What makes a minibinder better against the DUF3303 family protein from Bradyrhizobium

The target is a DUF3303 family protein from Bradyrhizobium, and the sequence used may be one domain of it.

Target sequence: MKYMLEYTVRTAGLSHDQNFAGSQSLLTAFSKWKPEEEKGLTIHAFVANLAGRGGYVLVEADDPKIITTFVSKYNFWNDITVVPVIDIGESVPINASSLAWAQSASRS

Starting binder, 85 residues: SMVDAEFRRLVEEIEEAADGSEEEFLDAVQDLLDFQEENADKLLEFMNEHPSEYFQAAFLAQMAKGDPELGRELVEWLREKRRQQ

In silico complex, binder last:
């Protein structure tokens, strides 16, 4: 299953010194990232917002607990939204079948 | 790979540009952001093999884009941290 993670770095209402300290701590946390600690997690894309302090990460895991574990690590610094998604190539035939069903079901 | 080397070179340019003008620094930051956008699919293996390096650079670039003073301070702190190793 694929998930779109939308993240925003929490900086609003914080002083410059608080934002600097928070940024230092997050950069330190990233420096300790070991790929083996995120077993079963695949990162498909990582993009930053053109403006603001946030972005999107497209991830995949077979067990949603892997997603929760990953997100919970970074909730200390970030507000994170998790949206389950599927590839457009999978969505198109499902949407076509659903439309056909709705058209048939709604006929009097 | 060539994509990995270019990503790392662009990160080095951000770090070097922190000593220059704000315009020079923001240009270097924008170059990395543009490279990531243009090569997102080619960077997938790099992201999964080197998430520490990728996420640090992505976070630094994003913070620097929104607050160049903070970004330059973070670069100086990273340089000092490396000098202590």
């Amino acid at each position: 299953m694929k998930y779109m993670l939308e993240y925003t770095v929490r900086t609003a209402g914080l002083s410059h010194d608080q934002n600097f300290a928070g940024s230092q701590s997050l950069l330190t946390a990233f420096s300790k990232w070991k790929p083996e600690e995120e077993k079963g997690l695949t990162i498909h894309a990582f993009v930053a917002n053109l403006a603001g302090r946030g972005g999107y990460v497209l991830v995949e895991a077979d067990d949603p607990k892997i997603i929760t574990t990953f997100v919970s690590k970074y909730n200390f610094w970030n507000d994170i939204t998790v949206v389950p998604v599927i590839d457009i190539g999978e969505s198109v035939p499902i949407n076509a079948s659903s439309l056909a069903w709705a058209q048939s079901a709604s006929r009097s | 790979s060539m994509v990995d080397a270019e990503f790392r070179r662009l990160v080095e340019e951000i770090e070097e540009a922190a000593d220059g003008s704000e315009e020079e620094f923001l240009d270097a930051v924008q170059d990395l952001l543009d490279f990531q956008e243009e090569n997102a699919d080619k960077l997938l293996e790099f992201m999964n093999e080197h998430p520490s390096e990728y996420f640090q650079a992505a976070f630094l670039a994003q913070m620097a884009k929104g607050d160049p003073e903070l970004g330059r301070e973070l670069v100086e702190w990273l340089r000092e941290k490396r000098r202590q190793q």

Every structure and every effect on binding described here is computed, taken from a structure prediction model and how it scores the interface, and none of it has been measured.

1. The first variant changes F to L at position 59, in helix 3 of the binder, and the reference is the starting design. The change is predicted to be strongly damaging, so the reference stays as it is. In the reference, F59 lies against target residues V9, S23, L26, L27 and F30, a mostly greasy pocket. With L59 the model no longer places the binder with confidence, so there are no new contacts to read. Leucine is also greasy, but it is smaller and has no aromatic ring, which probably leaves this pocket poorly filled.

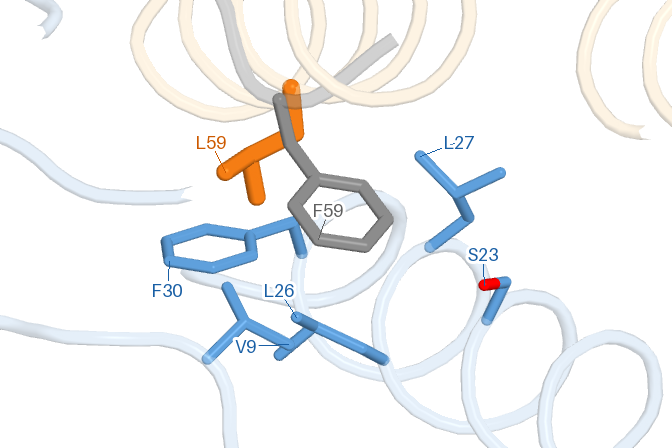
F to L at position 59, with the old side chain in gray, the new one in orange and target residues V9, S23, L26, L27 and F30 in blue. Only one of the repeated predictions is pictured each time, with dashes for its possible hydrogen bonds; the text follows the consensus of the predictions, so the two can differ.

2. This variant carries two changes, D to E at position 34 in helix 2 and Q to T at position 62 in helix 3. Together they are predicted to be helpful, and the variant becomes the new reference. D34 has no steady contact with the target, and E34 only grazes target L50. Q62 touches target R53 and its side chain hydrogen-bonds to the backbone of G54. T62 sits against G52 and R53, its side chain hydrogen-bonds to the backbones of R53 and G54, and its own backbone also bonds with that of R53. Nearby, L33 gains A48 and L50 of the target and Q36 gains V47, while N48 and F55 lose contacts with I43. Threonine is small and still polar, which may let it sit close to this loop, but the pair was not separated, so neither change can claim the gain.

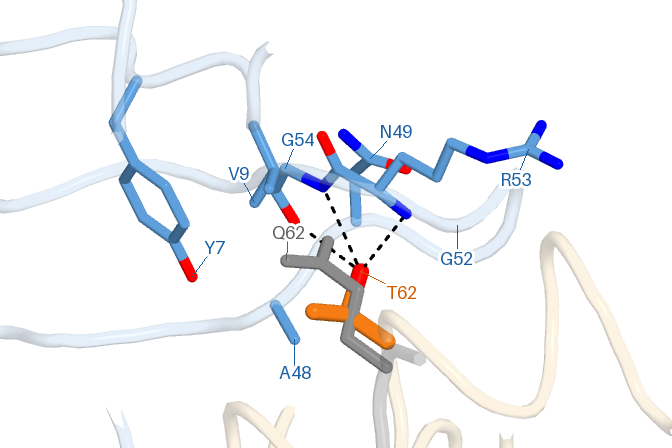
Q to T at position 62, with target residues Y7, V9, A48, N49, G52, R53 and G54.

3. Next comes L to V at position 74, in helix 4. Predicted binding is weaker, and the reference does not change. L74 touches target F20 and S23, whereas V74 keeps F20 only. Valine is just as greasy but shorter, which probably explains the lost reach to S23. Other contacts shift too. S52 picks up a hydrogen bond to the backbone of W33 and W77 now meets F20, but L33 lets go of A48 and the side chain of T62 loses its hydrogen bonds to the backbones of R53 and G54.

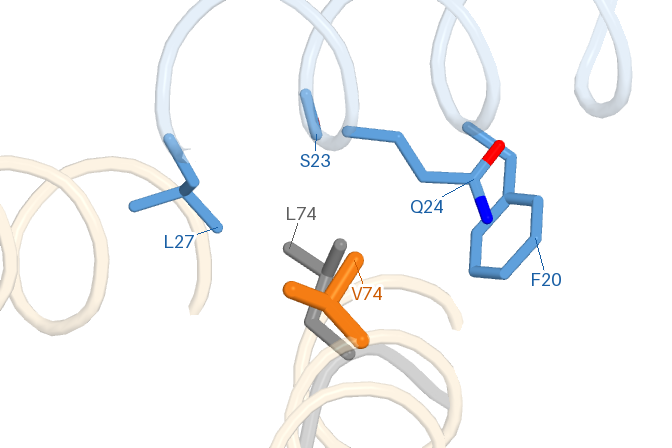
L to V at position 74, with target residues F20, S23, Q24 and L27.

4. Here the change is E to Q at position 37, in helix 2, and it is predicted to be advantageous. The variant is carried forward as the reference. E37 rests against target L50. Q37 keeps that contact and adds a side-chain hydrogen bond to the backbone of A48. The two side chains are nearly the same size, so the likely difference is charge: glutamine stays polar without bringing a negative charge up to the target. W77 also gains F20, while L33 loses A48 and K65 loses A51, so the benefit comes despite some losses elsewhere.

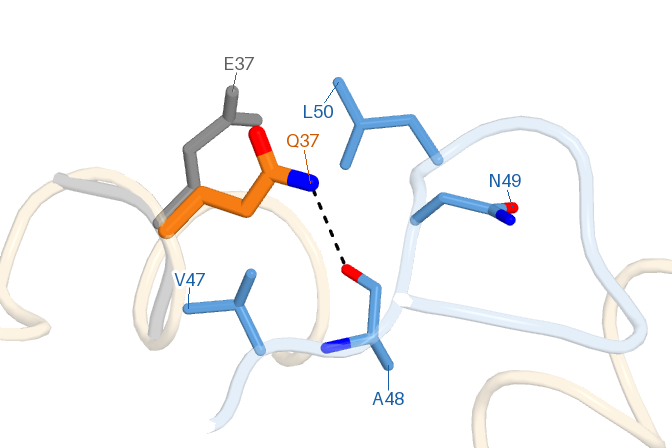
E to Q at position 37, with target residues V47, A48, N49 and L50.

5. Two changes arrive together: Q to R at position 36 in helix 2, and E to D at position 69 in helix 4. The combination is expected to hurt badly, and the reference is kept. Q36 lies against target V47 and A48, and its side chain hydrogen-bonds to the backbone of A48. R36 gives all of that up for a glancing touch on F46. E69 sits against target H16, and the shorter D69 has no steady contact. Q37 next door also loses its hydrogen bond to A48 and its contact with L50. N48 and P51 gain contacts with I43 and P35. Arginine is longer and charged, which may suit this strand poorly, though the pair leaves the blame shared.

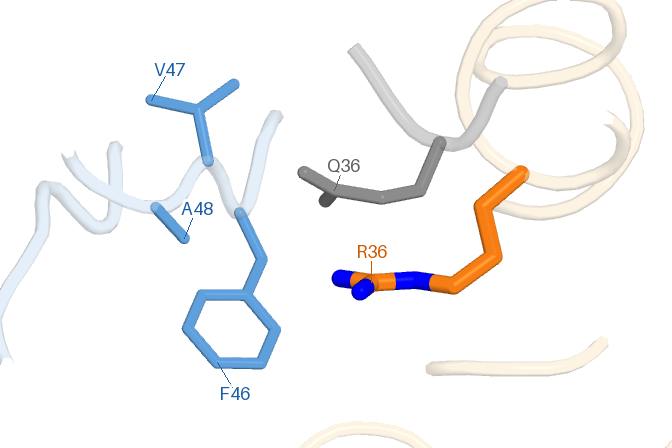
Q to R at position 36, with target residues F46, V47 and A48.

6. At position 65, in helix 3, K becomes W. The change is predicted to be very harmful, so the reference remains. K65 lies along target L50 and G52. W65 stays on L50 and even adds a side-chain hydrogen bond to its backbone, but it loses G52. Its neighbors suffer as well: Q36 no longer touches A48, and T62 no longer touches A48 or G52. P51 gains P35. A plausible reading is that bulky tryptophan crowds this stretch and costs its neighbors more than it earns itself.

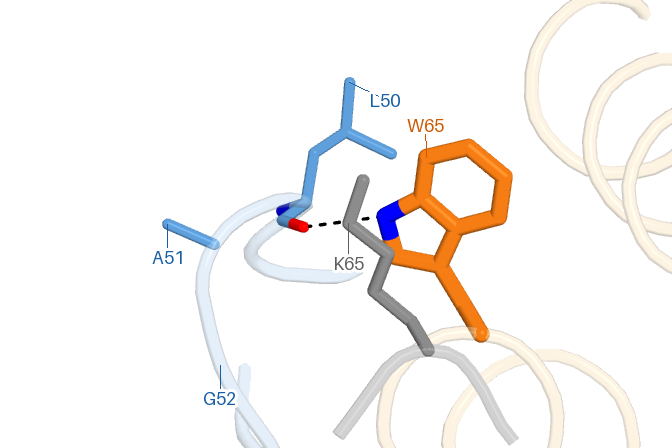
K to W at position 65, with target residues L50, A51 and G52.

7. The next variant has G to S at position 66, in helix 3. It is predicted to be damaging, though not among the most severe cases, and the reference stands. G66 has no side chain, and its backbone hydrogen-bonds to target R53. S66 touches R53 with its side chain, but that hydrogen bond is gone. T62 loses A48 and R53, W77 loses F20, and K65 gains A51. Even a side chain as small as serine's seems to need room that is not available here.

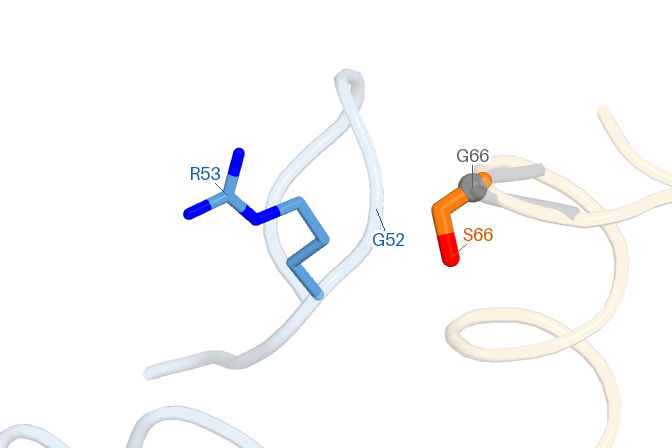
G to S at position 66, with target residues G52 and R53.

8. M to W at position 63, in helix 3, comes next. Predicted binding is much weaker, and the reference is unchanged. M63 touches target V9 and R53. W63 keeps V9, gives up R53 and reaches S23, L26 and L27 instead. Those three belong to the pocket of F59, which now loses S23 and L27 and picks up Y7. T62 loses A48, while P51 and S52 gain contacts with P35 and W33. The new side chain makes more contacts than the old one, but its bulk appears to come at the expense of F59.

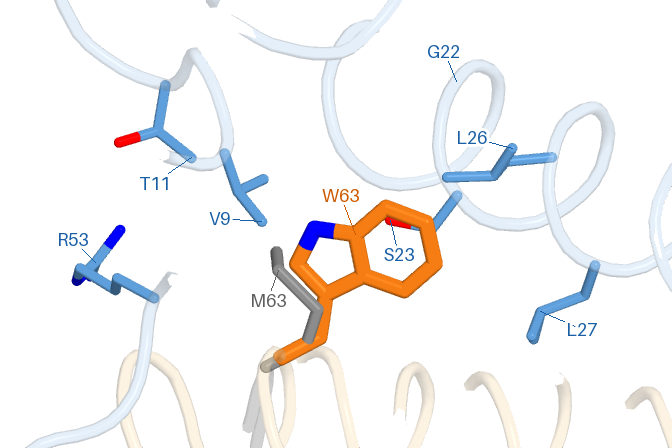
M to W at position 63, with target residues V9, T11, G22, S23, L26, L27 and R53.

9. In helix 4, position 73 goes from E to S. This is predicted to be severely damaging, and the reference holds. E73 hydrogen-bonds to target H16 and lies against both H16 and F20. S73 keeps only F20. Serine is short and uncharged, so it probably cannot replace what the glutamate offers the histidine. The other shifts are small: K65 gains A51 and T62 loses A48.

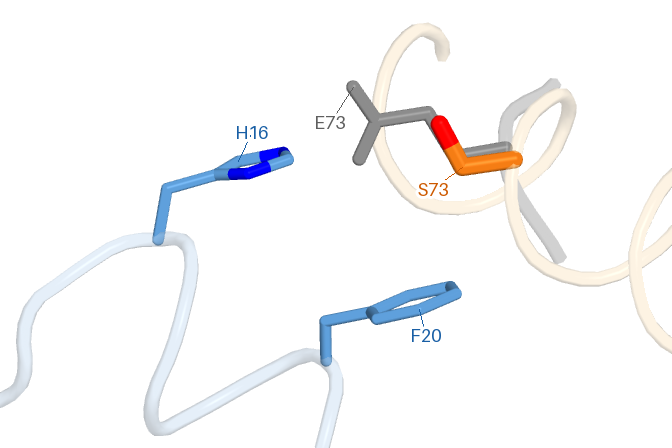
E to S at position 73, with target residues H16 and F20.

10. At position 55, in helix 3, F becomes S. The change is expected to help, and the variant becomes the reference. That may surprise, since F55 sits against target F30, W33 and F46, all aromatic. S55 still touches all three, and around it M47 gains W33 and P51 gains P35, while F59 loses V9. The likely reason is size: a small residue here leaves room for M47 to settle against W33.

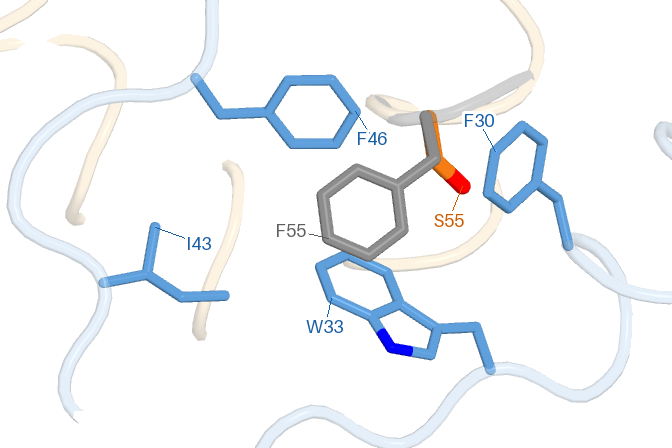
F to S at position 55, with target residues F30, W33, I43 and F46.

11. This variant pairs L to F at position 44 in helix 2 with Y in place of F at position 59 in helix 3. Predicted binding is far weaker, and the reference stays put. The contacts do not show why. F44 touches target I43 and H44 just as L44 does. Y59 keeps S23, L26, L27 and F30, and adds V9 and a hydrogen bond to S23. The only recorded loss is L78 letting go of L27, which looks too little to account for the drop. Nor can the two changes be told apart.

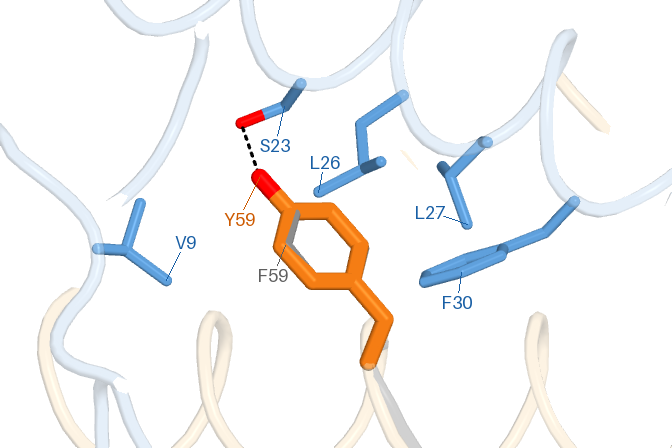
F to Y at position 59, with target residues V9, S23, L26, L27 and F30.

12. M to K at position 47, in helix 2, is the next change. It is predicted to be highly damaging, and the reference is retained. M47 lies against target W33, I43 and F46, while K47 holds only F46. A charged side chain is probably a poor match for such a greasy surface. Further off, Q37 loses L50, and T62 loses A48 and its side-chain hydrogen bond to the backbone of R53. N48 and F59 gain contacts with I43 and V9.

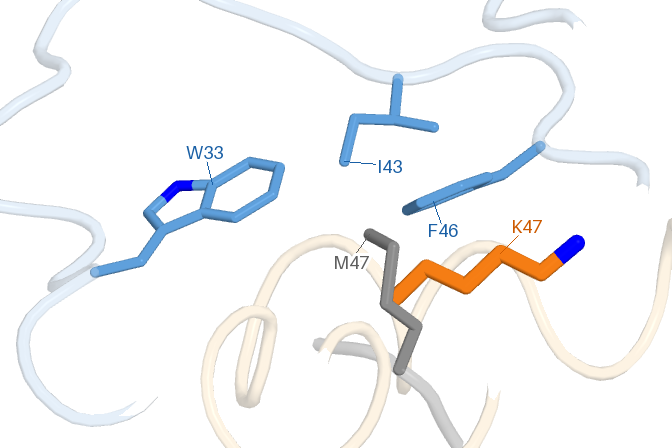
M to K at position 47, with target residues W33, I43 and F46.

13. Two changes are made at once, Q to R at position 56 in helix 3 and L to Q at position 74 in helix 4. Together they are predicted to be very harmful, and the reference is kept. In the reference, the side chain of Q56 hydrogen-bonds to the backbone of target L27 and lies against L27, F30 and S31, while L74 covers F20 and S23. The model finds no trustworthy placement for the variant, so its contacts cannot be compared. The longer, charged arginine and the polar glutamine may each fit badly, but the pair does not say which matters more.

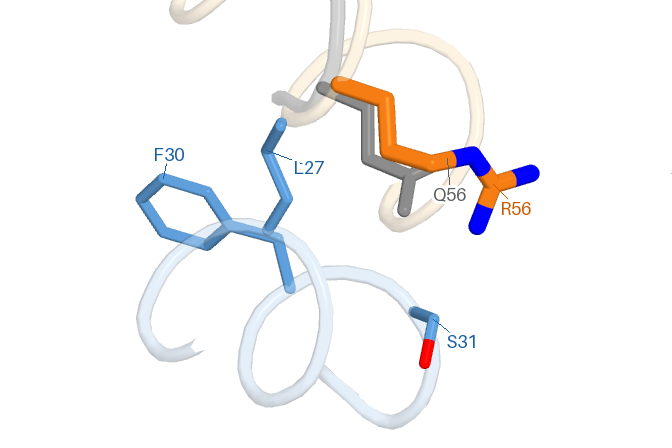
Q to R at position 56, laid onto the earlier design's pose, with target residues L27, F30 and S31.

14. This variant combines L to E at position 33 in helix 2 with G to P at position 66 in helix 3. The outcome is predicted to be strongly damaging, and the reference survives. L33 rests on target A48 and L50, but E33 merely brushes N49 and L50, probably because a charged side chain gains little from a greasy surface. P66 touches R53 but lacks the backbone hydrogen bond that G66 makes to it. S55 loses F46, and T62 loses A48 and G52, while K65 gains a hydrogen bond to the backbone of L50. Again, the damage cannot be divided between the two.

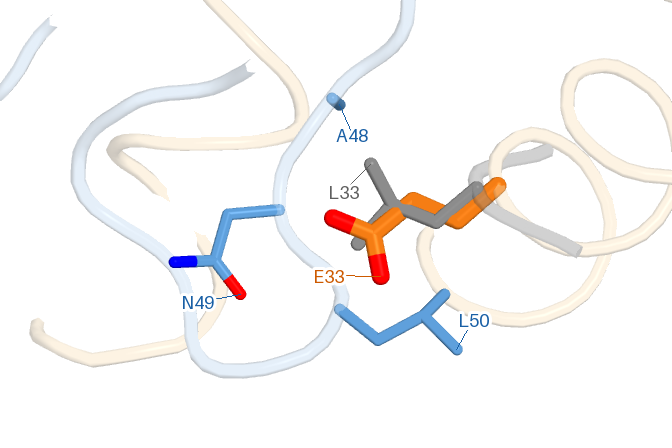
L to E at position 33, with target residues A48, N49 and L50.

15. S to F at position 52 in helix 3 is joined by L to Y at position 70 in helix 4. The pair is expected to hurt a great deal, and the reference does not move. The side chain of S52 hydrogen-bonds to the backbones of target F30 and S31 and touches S31, while L70 lies against H16, N19 and F20. The variant has no reliable modelled position on the target, so no new contacts can be described. Phenylalanine is much larger than serine and cannot make its side-chain hydrogen bonds, which may be part of the problem, but the role of Y70 is not isolated.

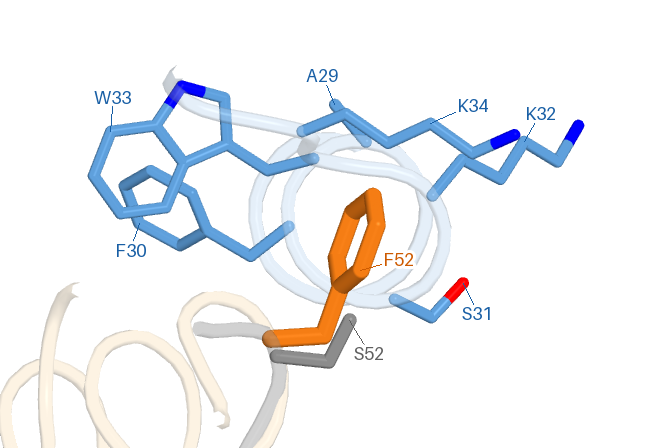
S to F at position 52, laid onto the earlier design's pose, with target residues A29, F30, S31, K32, W33 and K34.

16. K to E at position 81, in helix 4, reverses a charge. It is predicted to be tolerated, with binding about the same, and the reference is left as it is. Neither K81 in the reference nor E81 in the variant has a steady contact with the target. That fits the flat result: with nothing held there, even a change of charge has little to disturb.

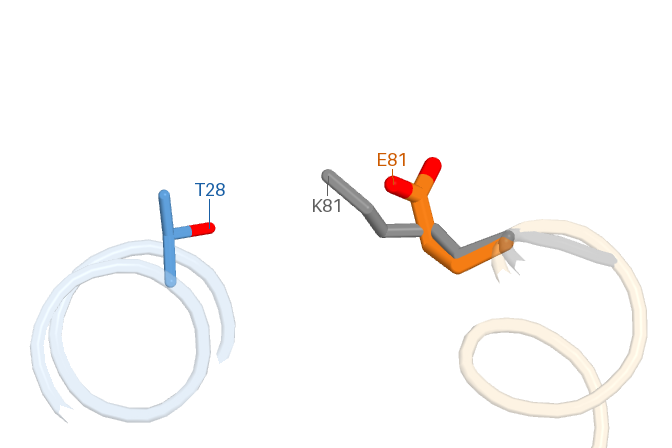
K to E at position 81, with target residue T28.

The best design overall is therefore the reference that emerged from the F to S change at position 55. It differs from the start by D34E, E37Q, F55S and Q62T, and its predicted binding is far stronger than that of the starting design.

Final binder: SMVDAEFRRLVEEIEEAADGSEEEFLDAVQDLLEFQQENADKLLEFMNEHPSEYSQAAFLATMAKGDPELGRELVEWLREKRRQQ

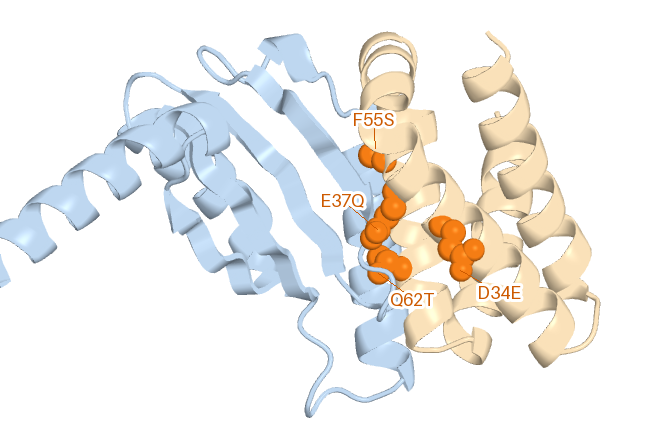
The whole final complex, with the target in pale blue, the binder in pale orange and the side chains that differ from the start as orange spheres.

What does this target want from a binder? The predictions favor a greasy core with polar contacts around it. Position 59 is best kept as phenylalanine, facing V9, S23, L26, L27 and F30: leucine fails there, and tyrosine fails too, though only alongside a second change. Position 47 wants an uncharged, greasy side chain such as methionine against W33, I43 and F46, and position 74 wants leucine's full length against F20 and S23.

Along the 48 to 54 stretch of the target, the predictions favor modest polar side chains that reach its backbone: glutamine at 36 and 37, and probably threonine at 62. Glycine suits position 66. At position 73, glutamate pairs well with H16. Leucine at 33, serine at 52, glutamine at 56 and leucine at 70 also look worth keeping, but they were altered only in pairs, so that advice is weaker.

What to avoid is mostly bulk and misplaced charge. Tryptophan at 63 or 65 upsets neighboring contacts, and at 55 small serine is preferred to phenylalanine even beside aromatic residues. Count contacts with caution, since some variants gain them and are still predicted to bind worse. Position 81 appears free to vary.